Interviewer: What chemical problem does this site pose?

Designer: On PduU, a bacterial propanediol utilization microcompartment protein, a binder must cover hydrophobic side chains on a set of strands while accommodating the charged and polar groups around them. Every structure and binding effect here is computed rather than measured.

Interviewer: The target sequence is: MTTQHTTERMIQEYVPGKQVTLAHVIANPGKDLFKKLGLPDTISAIGILTITPSEASIIACDIATKSGAVKIGFLDRFTGAVVLTGDVSAIEYALSQVTRTLGEMMRFTACPITRT

The starting 93-residue minibinder is: SAAAVQRRPMTPRQRRLMIRVMMAFAFGLRRHMERAMDELIEDARDDPALAAYWRESRRSFERMLDEGQGPAPSPGRDEGMEELVEEIDRRAQ

What is the expected outcome of G to I at binder position 76?

Designer: Binding is likely much impaired relative to the start. G76, in helix 5, only grazes target K36, and the mutant has no reliable placement. A branched side chain may not fit, or the backbone may need glycine's flexibility.

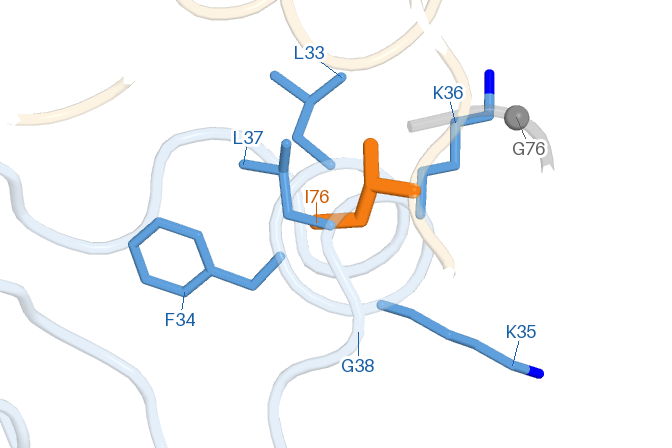
G to I at position 76, overlaid on the earlier pose, with the old residue gray, the new orange, and target residues including K36 and L37 blue. Dashes in these pictures mark polar contacts in a single prediction; the text goes by what most predictions agree on, which may be fewer bonds.

Interviewer: Were the binder to carry M to L at position 81, how would it fare?

Designer: Likely far worse than the start. M81 only brushes target L37, yet with leucine the binding mode becomes uncertain. That slight contact does not explain the loss.

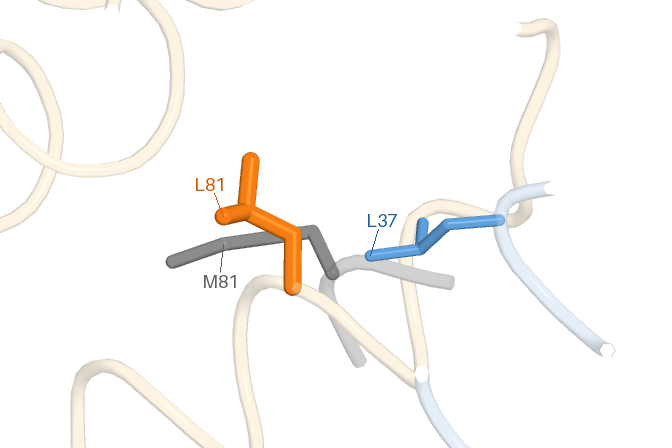
M to L at position 81, beside target L37.

Interviewer: With R to W at position 77, does the binder become less sticky?

Designer: Yes, it is predicted to be much less sticky, so the start remains the current lead. R77 lies against target L37 and hydrogen-bonds to its backbone. Tryptophan yields no dependable pose, perhaps because its rigid ring cannot reproduce that bond.

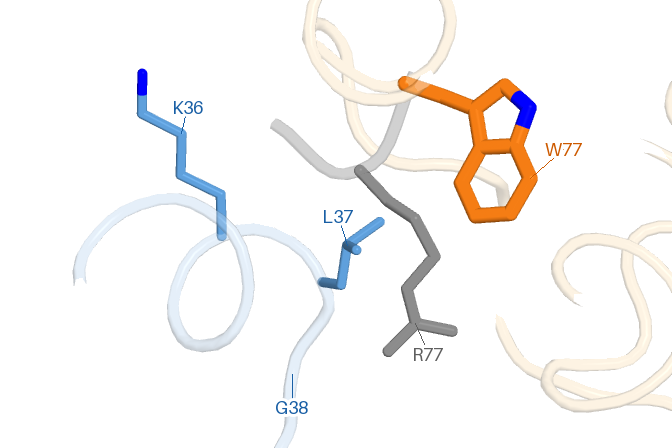
R to W at position 77, overlaid on the earlier pose near target K36, L37 and G38.

Interviewer: What is expected from A to L at position 26?

Designer: Likely improved binding, making this the current lead. In helix 2, A26 touches only target F74, while leucine also reaches G73 and V83. It probably fills space over the hydrophobic strands.

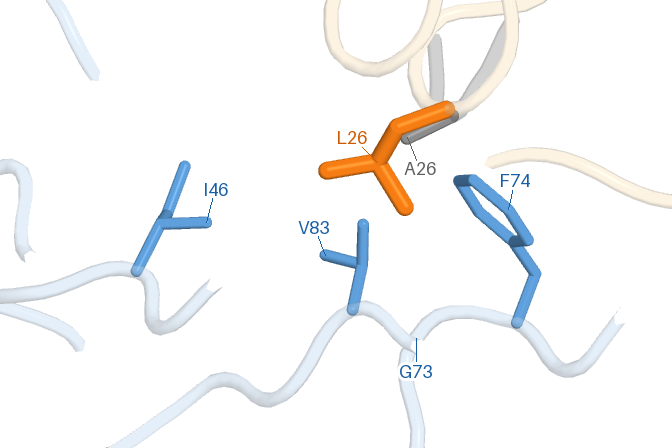
A to L at position 26, with target I46, G73, F74 and V83.

Interviewer: How would M to L at position 22 fare on top of that?

Designer: Likely better, and it is carried forward. Methionine contacts target I48, T50, F74, A81 and V83; leucine keeps only F74 and A81. Among other shifts, binder Y53 and S57 gain contact with target F78, so the benefit may come from how the binder settles.

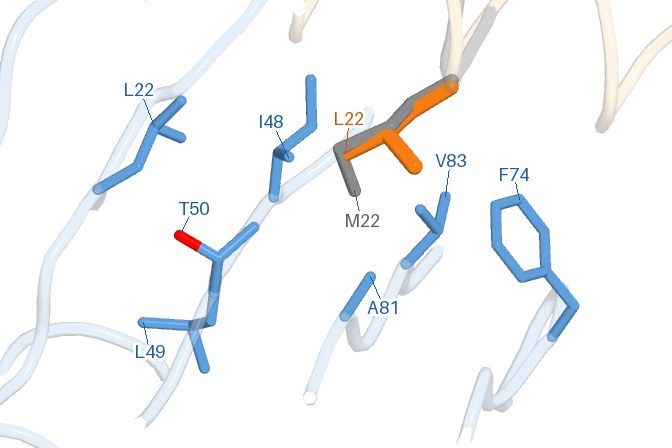
M to L at position 22, with target I48, T50, F74, A81 and V83.

Interviewer: Does M to L at position 23 make it less sticky?

Designer: No, it is predicted to be stickier, and becomes the current lead. Leucine keeps target I26, I46 and I48 but gives up V83, while binder L84 trades target I26 for P29, F34 and L37. A less flexible side chain may help seat the neighbouring helix.

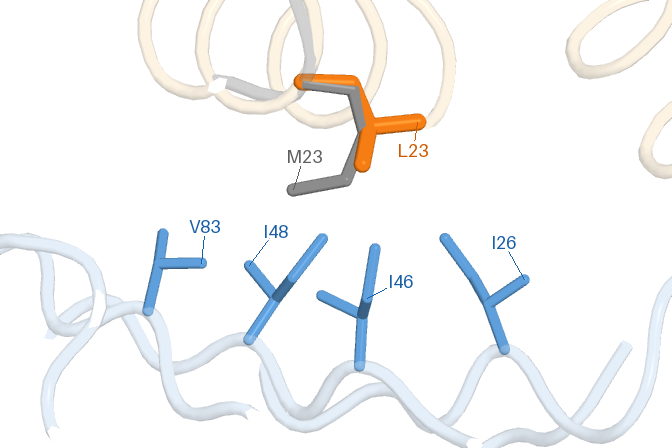
M to L at position 23, with target I26, I46, I48 and V83.

Interviewer: Give me the expected outcome of F to I at position 25.

Designer: Likely improved over the current lead, so it is kept. Both side chains rest on target F74, but binder M64 now reaches F74 too, and binder L26 gains target I46. Removing the ring may let its neighbours move closer.

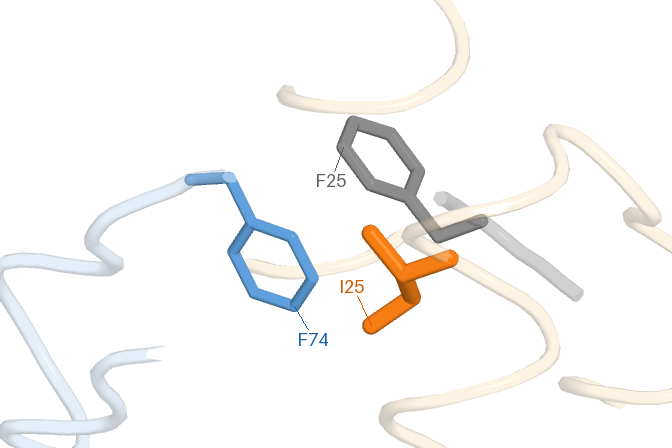
F to I at position 25, beside target F74.

Interviewer: Were it to carry A to M at position 49, how would it do?

Designer: Likely on par with the current lead, which stays. Alanine, in helix 4, touches target M10. Methionine adds target Y14, but a contact with target L22 is lost elsewhere.

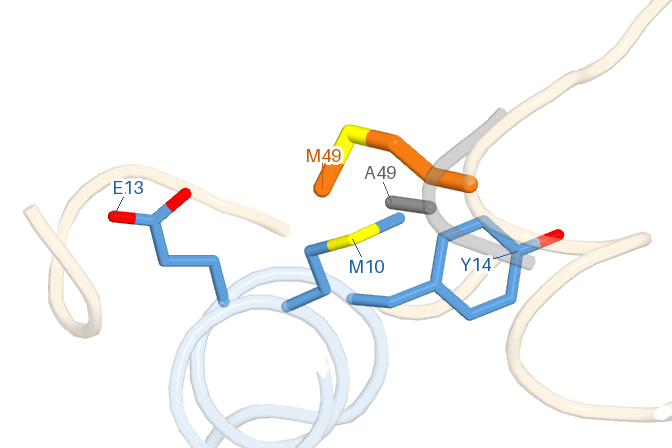
A to M at position 49, with target M10, E13 and Y14.

Interviewer: Is it less sticky with F to R at position 27?

Designer: Yes, far less in the prediction, so phenylalanine stays. F27 nestles against target L37, L39 and I46, whereas the arginine design cannot be placed with confidence. Burying a charge among those hydrocarbon side chains is probably costly.

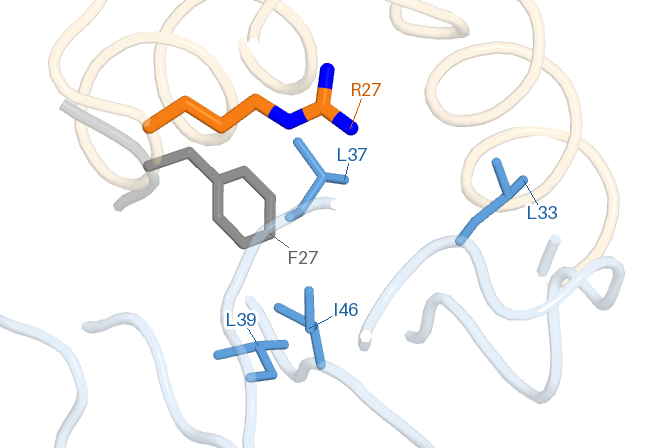
F to R at position 27, overlaid on the earlier pose near target L37, L39 and I46.

Interviewer: What should we expect of E to W at position 56?

Designer: Likely comparable binding, so it is not kept. Glutamate contacts target I11 and F78, and tryptophan adds T7 and T79. Binder S60 and F61 each lose some packing, which may cancel the gain.

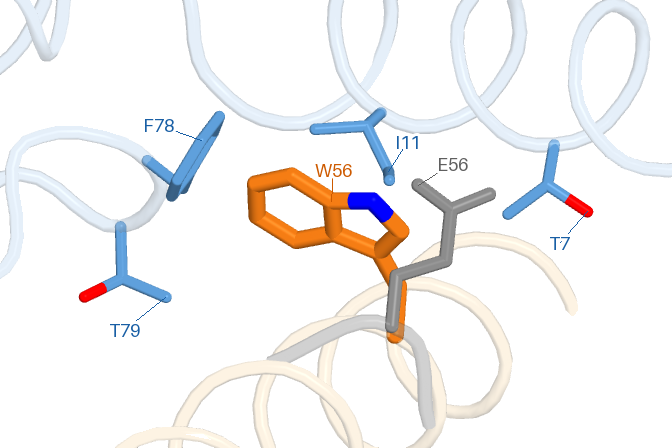
E to W at position 56, with target T7, I11, F78 and T79.

Interviewer: How would L to F at position 26 compare?

Designer: Likely level with the current lead, so leucine remains. The ring keeps target G73, F74 and V83, and exchanges I46 for L39 and T85. Either large hydrophobic residue seems to serve.

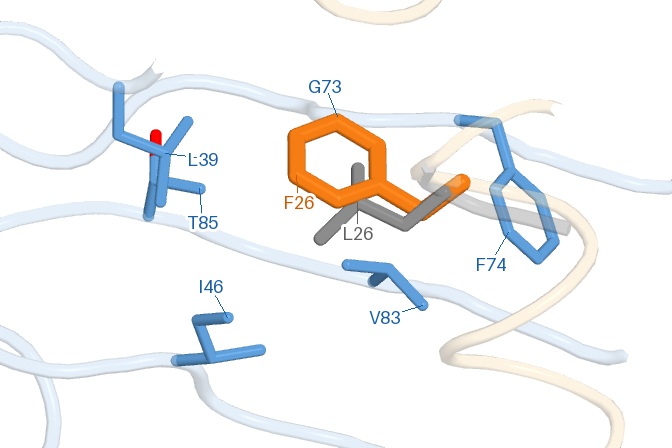
L to F at position 26, with target L39, I46, F74, V83 and T85.

Interviewer: Does R to I at position 8 cost any stickiness?

Designer: No, predicted binding is about equal, and the current lead stands. The loop arginine leans on target Y14, while isoleucine merely skims E13 and Q19, suggesting that the Y14 contact is dispensable.

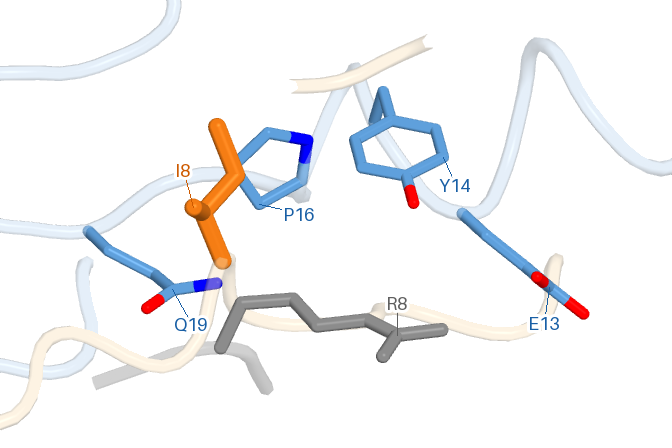
R to I at position 8, with target E13, Y14 and Q19.

Interviewer: What is the outlook for M to E at position 64?

Designer: Likely comparable, so methionine stays. It contacts target F74 and D76; glutamate keeps F74 but brings a negative charge near D76. Water may screen the repulsion.

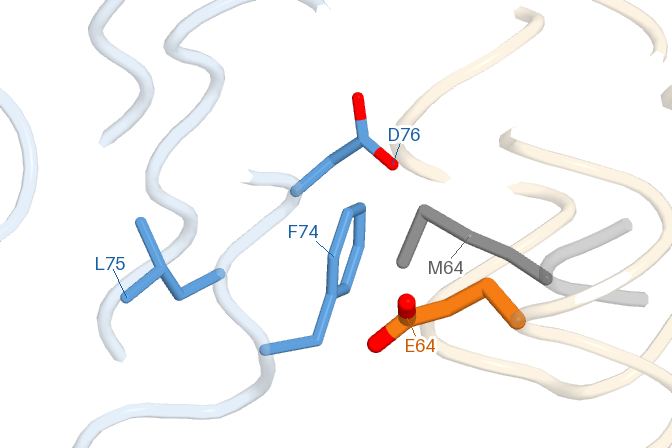
M to E at position 64, with target F74 and D76.

Interviewer: And were the binder to carry E to R at position 83?

Designer: Likely on par, leaving the current lead unchanged. Both residues touch target L33, but a salt bridge to target K36 gives way to neighbouring positive charges. That bridge apparently contributes little.

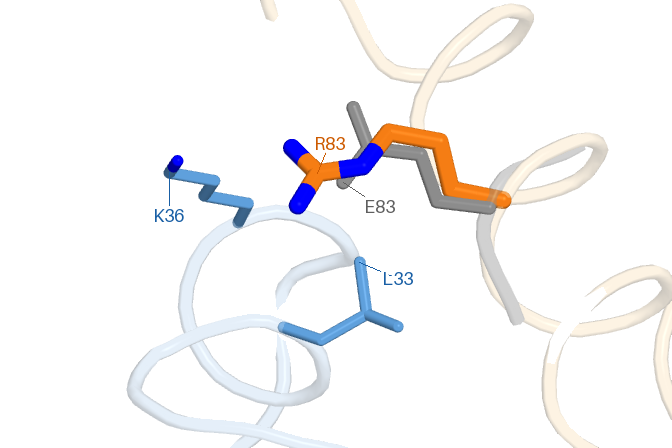
E to R at position 83, with target L33 and K36.

Interviewer: With R to K at position 7, is it less sticky?

Designer: No, it is modelled as about equally sticky, and arginine stays. R7 just reaches target P16 and Q19, whereas lysine lies against T52. This loop position may have no strongly preferred partner.

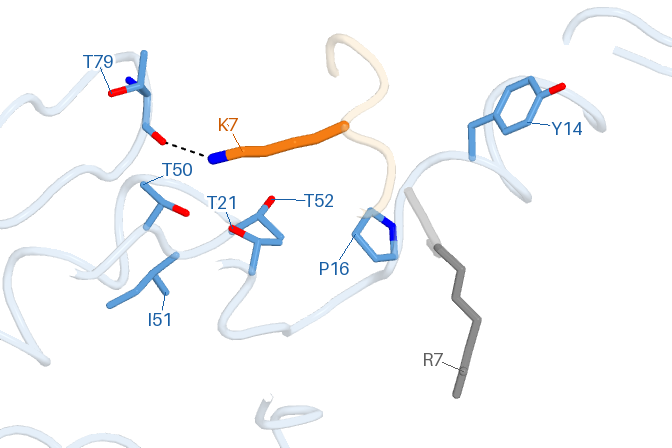
R to K at position 7, with the old binder overlaid on the new pose near target P16 and T52.

Interviewer: What is predicted for E to M at position 87?

Designer: Likely comparable binding, so the mutation is set aside. Both side chains meet target P29, and removing the charge brings no new partner.

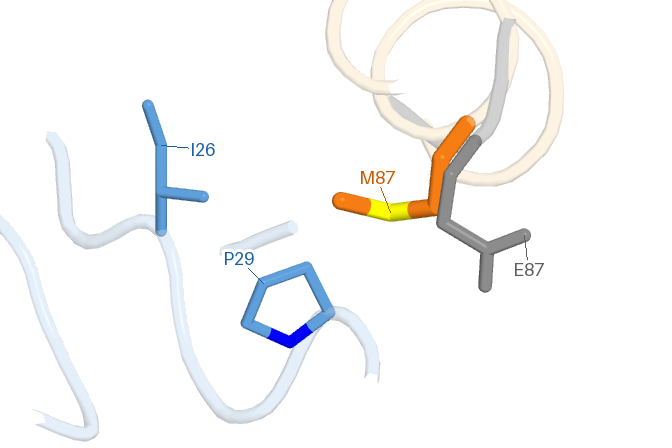
E to M at position 87, with target I26 and P29.

Interviewer: How would it fare with V to Y at position 5?

Designer: Likely much like the current lead, so valine stays. V5 contacts target E13 and P16. Tyrosine contacts V15 and P16, and its backbone hydrogen-bonds to that of target G17, with no evident net benefit.

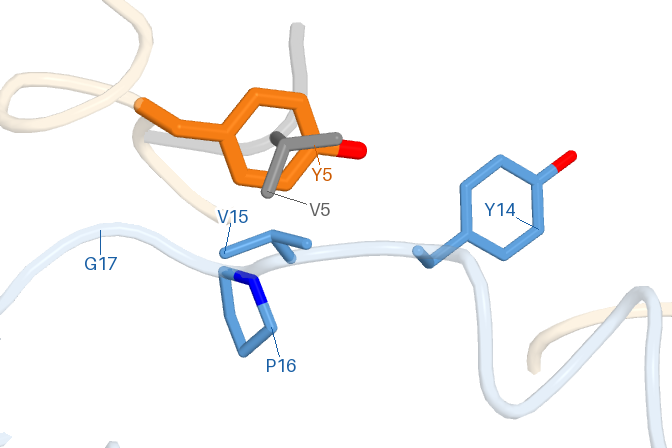
V to Y at position 5, with the old binder overlaid on the new pose near target V15, P16 and G17.

Interviewer: Which design ranks best overall?

Designer: The one with leucine at positions 22, 23 and 26 and isoleucine at 25. It is predicted to bind far better than the start, with a confidently modelled interface.

Its sequence is: SAAAVQRRPMTPRQRRLMIRVLLAILFGLRRHMERAMDELIEDARDDPALAAYWRESRRSFERMLDEGQGPAPSPGRDEGMEELVEEIDRRAQ

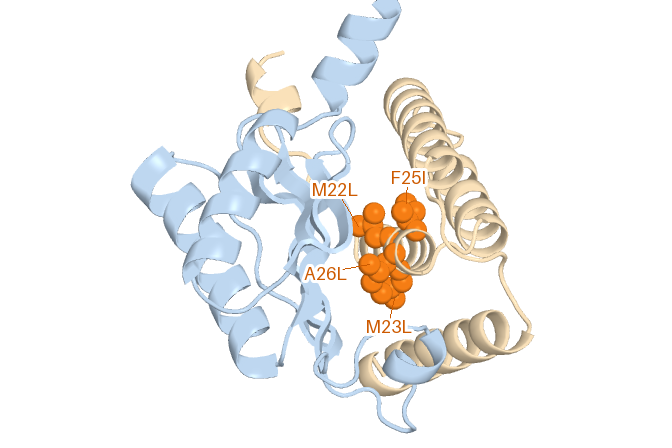
The whole final complex, with the target pale blue, the binder pale orange, and side chains that differ from the start as orange spheres.

Interviewer: So what does this target want from a binder?

Designer: The predictions favor a hydrophobic face on helix 2. Binder I19, L22, L23, I25 and L26 cover the strands around target I46, I48, F74 and V83, while binder F27 meets target L37 and L39. Leucine is preferred to methionine at 22 and 23, isoleucine to phenylalanine at 25, and a large hydrophobic residue to alanine at 26.

Around that core, helix 4 covers target F78, binder L84 sits against target L33, F34 and L37, and binder S60 and R91 supply hydrogen bonds, though no mutation tests those three residues directly. Extra bulk or altered charge at the edges makes little predicted difference. The predictions argue against arginine at 27, and against isoleucine at 76, tryptophan at 77 or leucine at 81, even though G76 and M81 hardly meet the target.